Researcher: The target is a bacterial cupin domain-containing protein.

Target sequence: MTKPPTIDQLVDHLQLEAHPEGGFFKETWRSELTLPSSALPGHPGLRNAGTSIIYLLPAGEVSALHRVRSDELWLHQLGDPLRLELCADSDGEFEERLVGPPPQGQLQALVPAGWWQTATPTEGPAGYSLVGCLVVPGFDFEDFEMLPAADHRNNS

Starting minibinder: MSEEEKKEFIERMKKYAEENGDDGKEIMEAFNKNFLPFVLANAKSVEEAMERFEGLFHYFKRHR

Here is the predicted structure of the unmutated complex.
Amino acid sequence: MTKPPTIDQLVDHLQLEAHPEGGFFKETWRSELTLPSSALPGHPGLRNAGTSIIYLLPAGEVSALHRVRSDELWLHQLGDPLRLELCADSDGEFEERLVGPPPQGQLQALVPAGWWQTATPTEGPAGYSLVGCLVVPGFDFEDFEMLPAADHRNNS
Amino acid sequence: MSEEEKKEFIERMKKYAEENGDDGKEIMEAFNKNFLPFVLANAKSVEEAMERFEGLFHYFKRHR
């Protein structure tokens, strides 16, 4: 059996960079189709129709609690299953999705626009989770909001 | 990070932003608003904290 690639091999191969929220990422697609502000009442300006990143989250790291104005679809790619937690309210009861290969996980998980989300890898032989994240309308940091970490959940 | 390391990170972040003109100021403001408390609490070293900050810069340069 071939062993899974290491974190260093993936970072080098995929040209990943550290993400301020945790883990490593690279934007892999940004639609050239744009949507004007008049079509996007929930957004402060024009957006690309969609974007995707590849996102690597090493064991022991966290994708910190955050939200975006757009829908975000998490897509299992490689490595250990990812525990994704989401809630409409930052201080509510978070729902859990296990993003990973069937039957234990689901290959895709949707975080609805404006919902709070956080993620950690589960323990496993790879020592990381590698996912795609598709954001529709496309990602812009103007849409991104994060809470200071005390844990992966809001402590309010 | 220790309080000394946090001060060192903030100083290096400011210097890096200044070297990048008005774009650097804008990006640093977004980082401070959205990420700074988390990075100060969770980065293990000044080097890791700088990598997280610089990742934001590289993203902005590719998409601005």

Modeller: Every structure and binding effect discussed here is a computational prediction, not a measurement.

Researcher: Does the binder substitution Tyr59Glu sacrifice binding strength?

Modeller: No, predicted strength is preserved. On helix 3, Tyr59 lies against the target's Phe25, Phe139 and Phe141 and hydrogen bonds to its Arg30. Glutamate instead meets target Glu17, Phe25 and Lys26 and bonds to the Glu27 backbone, while binder Arg52 gains a hydrogen bond to the target's Pro20 backbone. These gains may offset the losses. The starting design remains the reference, the best so far.

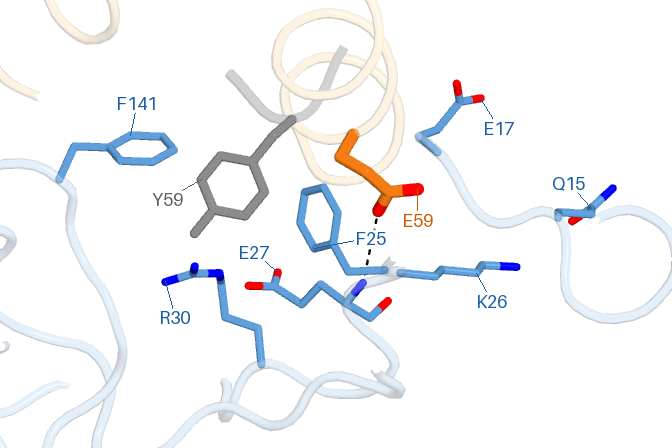
Tyr59Glu is shown with the old side chain in gray, the new in orange, and target residues including Phe25, Glu27 and Arg30 in blue. These views use one predicted model apiece and draw its polar contacts as dashes; the text goes by what most predictions agree on, which may be fewer bonds.

Researcher: How does Phe38Val + Gly55Asn affect recognition of the target?

Modeller: Predicted recognition suffers. Phe38, on helix 2, rests against target Glu21, Val62, Ala64 and Met146, while Gly55, on helix 3, grazes target Glu17, Ala18 and Phe25. This design cannot be placed reliably, so lost packing and new crowding are only possible explanations.

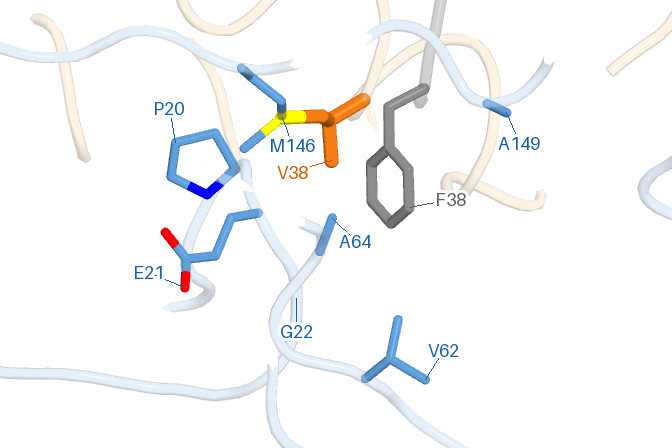
Phe38Val is shown with target Glu21, Val62, Ala64 and Met146.

Researcher: Does Leu56Ile + Arg62Ile weaken or strengthen the association?

Modeller: It weakens the modelled association. On helix 3, Leu56 contacts target Pro20 and Phe141, and Arg62 forms a salt bridge with target Glu17. Isoleucine cannot make that bridge and suits helices less well, but the new arrangement is uncertain and neither substitution can be singled out.

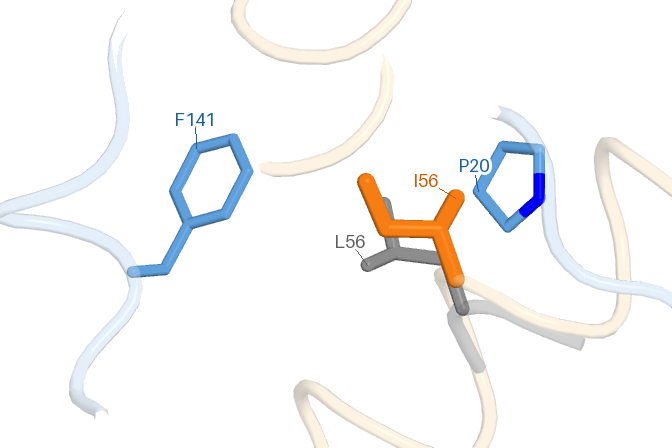
Leu56Ile is shown with target Pro20 and Phe141.

Researcher: Which word fits binding with Phe31Val + Phe38Tyr, stronger or weaker?

Modeller: Weaker, as predicted. Phe31, on helix 2, leans on target Pro20, which valine may not reach. Tyrosine adds a hydroxyl to the ring that sits by target Ala64 and Met146. Either could matter, and there is no dependable structure to consult.

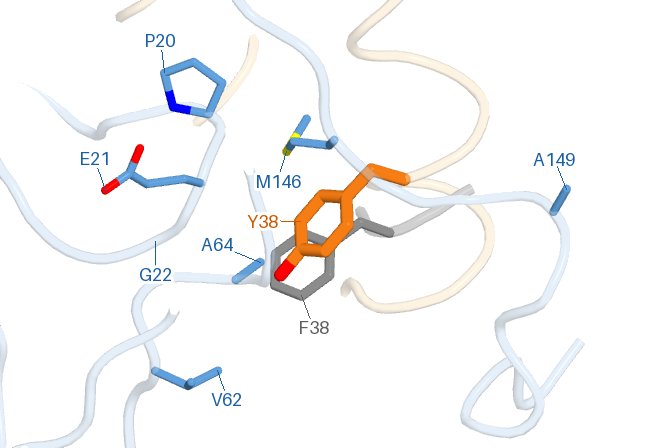
Phe38Tyr is shown with target Glu21, Val62, Ala64 and Met146.

Researcher: Is Phe31Leu + Phe35Met likely to make the binder stickier?

Modeller: No, it is expected to be less sticky. Phe35, on helix 2, nestles among target Pro20, Glu21, Phe141, Phe144 and Met146, and binder Phe31 shares that proline. The new contacts are unclear, but both replacements are hydrophobic, suggesting that ring shape or size matters at one position or both.

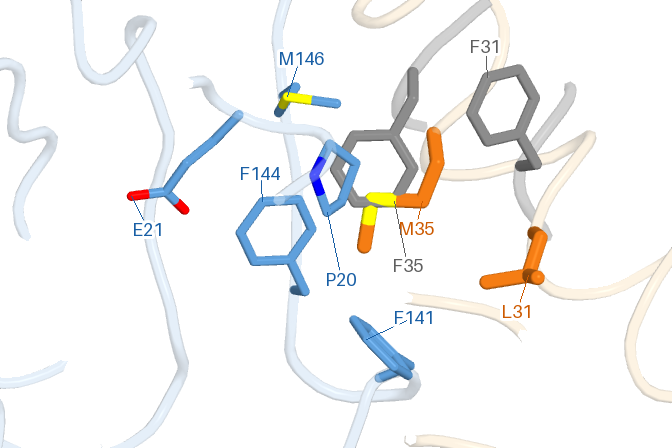
Phe31Leu + Phe35Met is shown with target Pro20, Phe141, Phe144 and Met146.

Researcher: Does Ala30Lys + Phe60Glu retain, exceed or fall short of the reference's binding?

Modeller: It exceeds it in the prediction and becomes the reference. Ala30, on helix 2, has no consistent partner, whereas the longer lysine reaches target Phe141. On helix 3, Phe60 presses on that same ring, which glutamate only brushes. Binder Pro37 also loses target Pro148. These contacts do not clearly explain the gain, and the credit belongs to the pair.

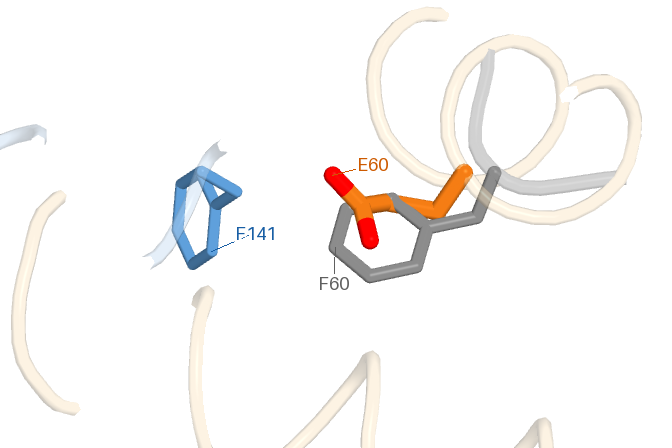
Phe60Glu is shown with target Phe141.

Researcher: Does Gly55Met cost binding strength?

Modeller: Yes, a great deal of predicted strength. Glycine sits just within reach of target Glu17, Ala18 and Phe25. No reliable placement emerges with methionine, and I infer that there is little room for its side chain.

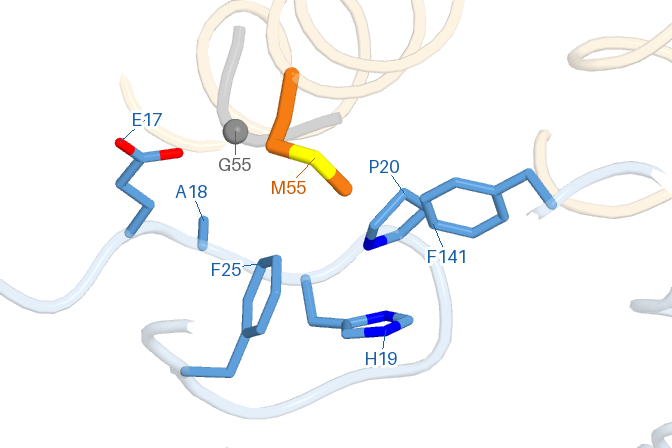
Gly55Met is shown with target Glu17, Ala18 and Phe25.

Researcher: What does His58Lys + His63Arg do to recognition?

Modeller: Computed recognition looks essentially the same, so the reference stays. On helix 3, Lys58 still touches target Glu17 but loses histidine's hydrogen bond. Arg63 gives up hydrogen bonds to target Glu27 and Arg30 and forms a salt bridge with target Asp140, while lying against the like-charged Arg30. The effects may cancel.

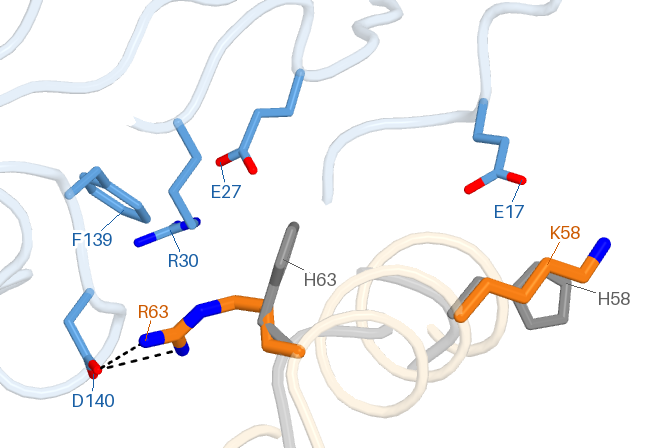
His58Lys + His63Arg is shown with target Glu17, Glu27, Arg30 and Asp140.

Researcher: Does Phe31Val alone strengthen or weaken the association?

Modeller: It weakens the predicted association. In this reference Phe31 only skims target Pro20, and the valine design has no trustworthy placement, so contacts explain little. The ring may also support the binder's own fold.

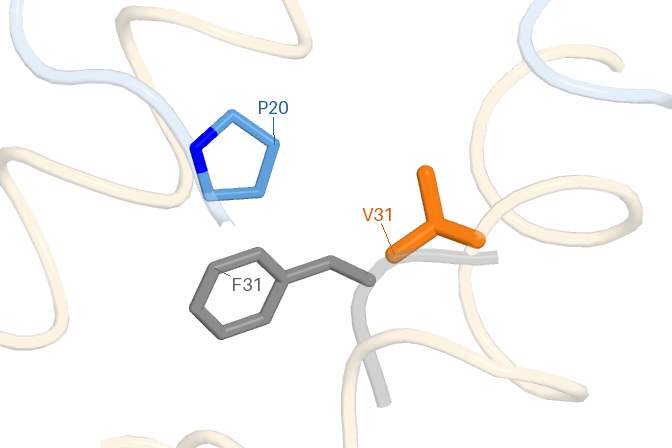
Phe31Val is shown with target Pro20.

Researcher: Is binding stronger or weaker with Gly55His?

Modeller: Far weaker, by prediction. The bound arrangement is uncertain, but a rigid ring where glycine approaches target Glu17 and Ala18 could hold helix 3 away, as methionine might.

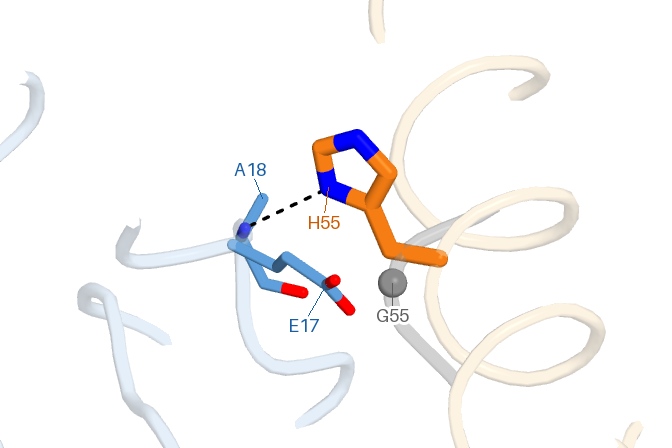
Gly55His is shown with target Glu17 and Ala18.

Researcher: Should Leu56Met make the binder stickier?

Modeller: Yes, it is predicted to be much stickier, and this design becomes the reference. Methionine meets the same target residues as leucine, Pro20 and Phe141, so the partners alone do not explain the gain. Its flexible, unbranched chain may fit those rings more closely.

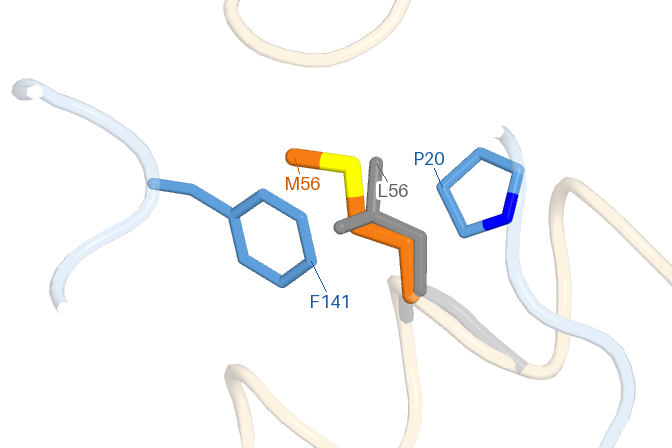
Leu56Met is shown with target Pro20 and Phe141.

Researcher: Does Phe31Asp match, exceed or fall short of that reference?

Modeller: Its computed binding falls far short. The ring's contact with target Pro20 disappears, and aspartate only grazes target Phe141 and Glu142. Binder Phe35 also loses target Phe141 and Phe144, although binder Ala41 picks up target Pro148. A short, charged residue here seems to unsettle the neighbouring hydrophobic packing.

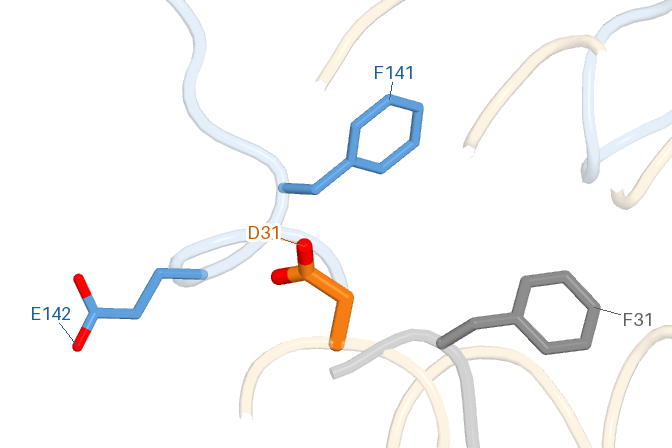
Phe31Asp is shown with target Phe141 and Glu142, with the old binder laid onto the new pose.

Researcher: Does Gly55Arg give up binding strength?

Modeller: Yes, predicted strength drops sharply. Arginine could in principle pair with target Glu17, beside the glycine, but no convincing complex emerges. Lack of space would account for this along with the methionine, histidine and asparagine designs.

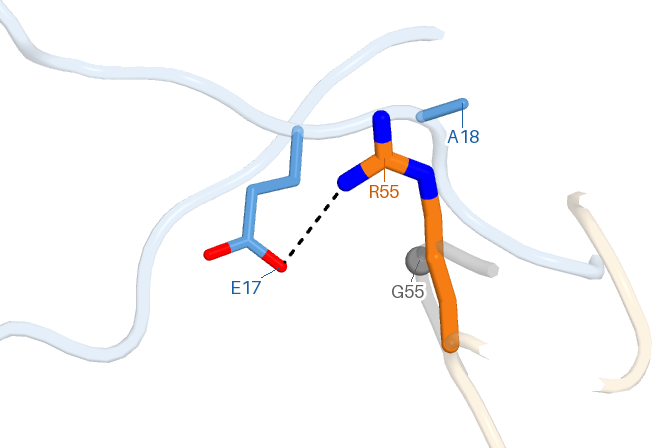
Gly55Arg is shown with target Glu17 and Ala18.

Researcher: How does recognition respond to Phe35Tyr?

Modeller: Modelled recognition suffers. Tyrosine keeps target Pro20, Phe141, Phe144 and Met146 and adds Glu21, so no lost partner explains it. Its hydroxyl may be costly to bury in a largely nonpolar site.

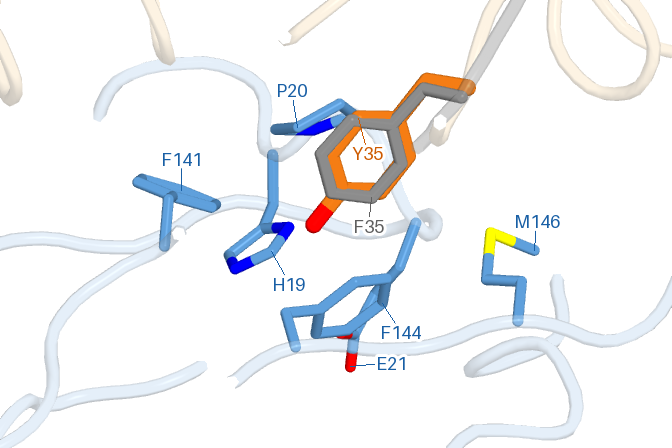
Phe35Tyr is shown with target Pro20, Glu21, Phe141, Phe144 and Met146.

Researcher: Does Lys30Tyr + Arg52Phe weaken or strengthen the association?

Modeller: It greatly weakens the predicted association. In the reference, Lys30 lightly touches target Asp140 and Glu142, and Arg52, on helix 3, rests on target Pro20. Removing positive charges near an acidic surface may hurt, but the new contacts are unknown and the substitutions' effects cannot be separated.

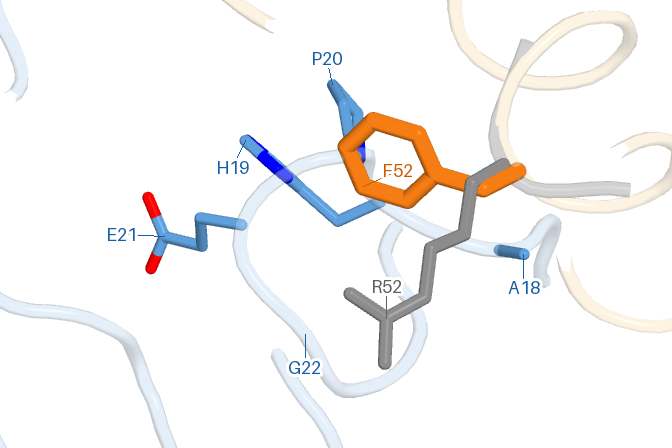
Arg52Phe is shown with target His19, Pro20 and Glu21, with the variant laid onto the earlier design's pose.

Researcher: Which describes binding with Glu60Ala, stronger or weaker?

Modeller: Weaker, in the prediction. In the current reference Glu60 lies against target Phe141, whereas alanine makes no lasting contact. Glutamate's longer chain may help cover that ring.

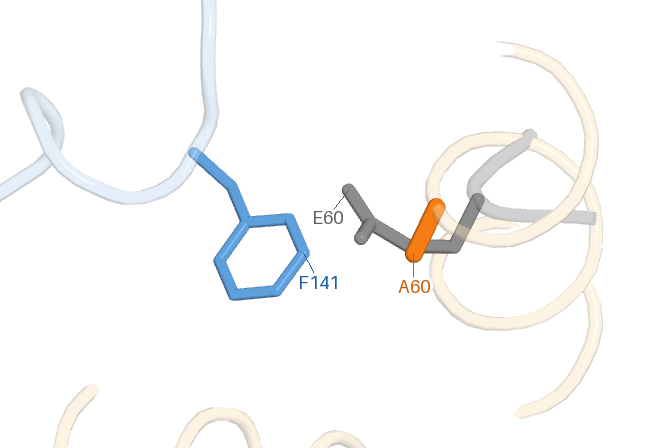
Glu60Ala is shown with target Phe141.

Researcher: Is Asn34Ile likely to give a stickier binder?

Modeller: Yes, it is expected to be stickier, and it becomes the reference. Asn34, on helix 2, only brushes target Phe141, Phe144 and Met146. Isoleucine settles against both phenylalanines, plausibly because a hydrocarbon suits them better than a polar amide.

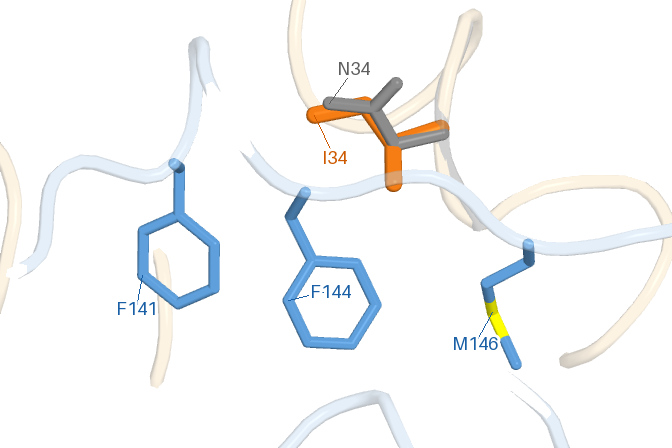
Asn34Ile is shown with target Phe141, Phe144 and Met146.

Researcher: Does Phe38Ile retain, exceed or fall short of the reference's binding?

Modeller: It retains the predicted binding, and the reference keeps Phe38. Isoleucine holds on to target Met146 and trades Glu21 and Ala64 for Pro148, while binder Arg52 gains target His19. A sizeable hydrophobic side chain may be enough here.

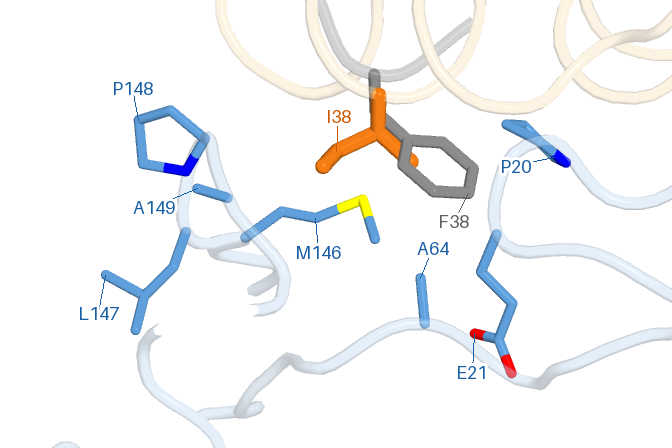
Phe38Ile is shown with target Glu21, Ala64, Met146 and Pro148.

Researcher: Does Phe35Tyr + Met56Tyr sacrifice binding strength?

Modeller: Yes, the predicted loss is large. Both positions keep their partners, and Tyr35 adds target Glu21, but binder Phe31 loses target Pro20. Binder Glu60 also leaves the like-charged target Asp140, a relief that is apparently insufficient. Phe35Tyr alone costs less against an earlier reference, suggesting that the bulky Tyr56 adds to the damage.

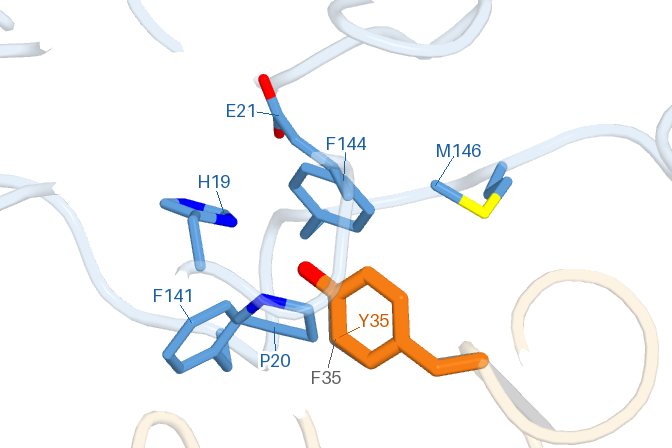
Phe35Tyr is shown with target Pro20, Glu21, Phe141 and Phe144.

Researcher: Which design is best overall?

Modeller: The one carrying Ala30Lys + Asn34Ile + Leu56Met + Phe60Glu. It is predicted to bind far better than the start, with a confidently modelled interface.

Its sequence: MSEEEKKEFIERMKKYAEENGDDGKEIMEKFNKIFLPFVLANAKSVEEAMERFEGMFHYEKRHR

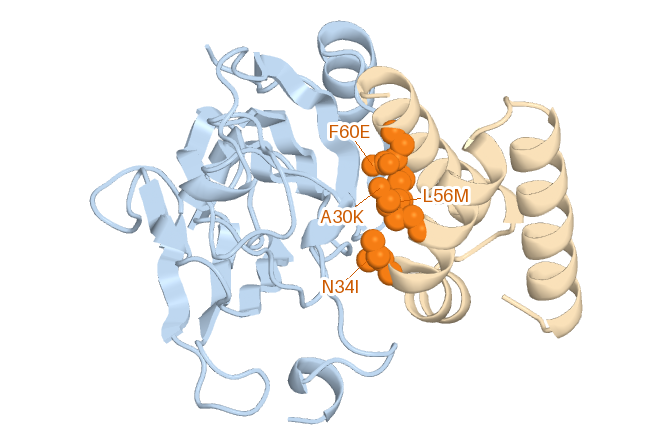
The whole final complex is shown with the target in pale blue, the binder in pale orange, and side chains that differ from the start as orange spheres.

Researcher: What does this target want from a binder?

Modeller: The predictions favor close hydrophobic packing around the target's Pro20, Phe141, Phe144 and Met146. On the binder, that means phenylalanine at 31 and 35, isoleucine at 34, flexible methionine at 56, and phenylalanine or isoleucine at 38. Position 60 does better with glutamate than alanine, despite the nearby target Asp140.

Around that core, the favored design makes polar contacts from binder Arg52 to the target's Pro20 backbone, from binder His58 and Arg62 to target Glu17, and from binder Tyr59 and His63 to the target's Glu27 and Arg30 patch. Positions 58, 59 and 63 tolerate the charged replacements tried.

The predictions argue against large side chains in place of the binder's Gly55, valine or aspartate at 31, and tyrosine at 35, especially with another at 56. Replacing Lys30, Arg52 or Arg62 with aromatic or aliphatic residues also looks unfavorable, though that evidence comes only from paired substitutions.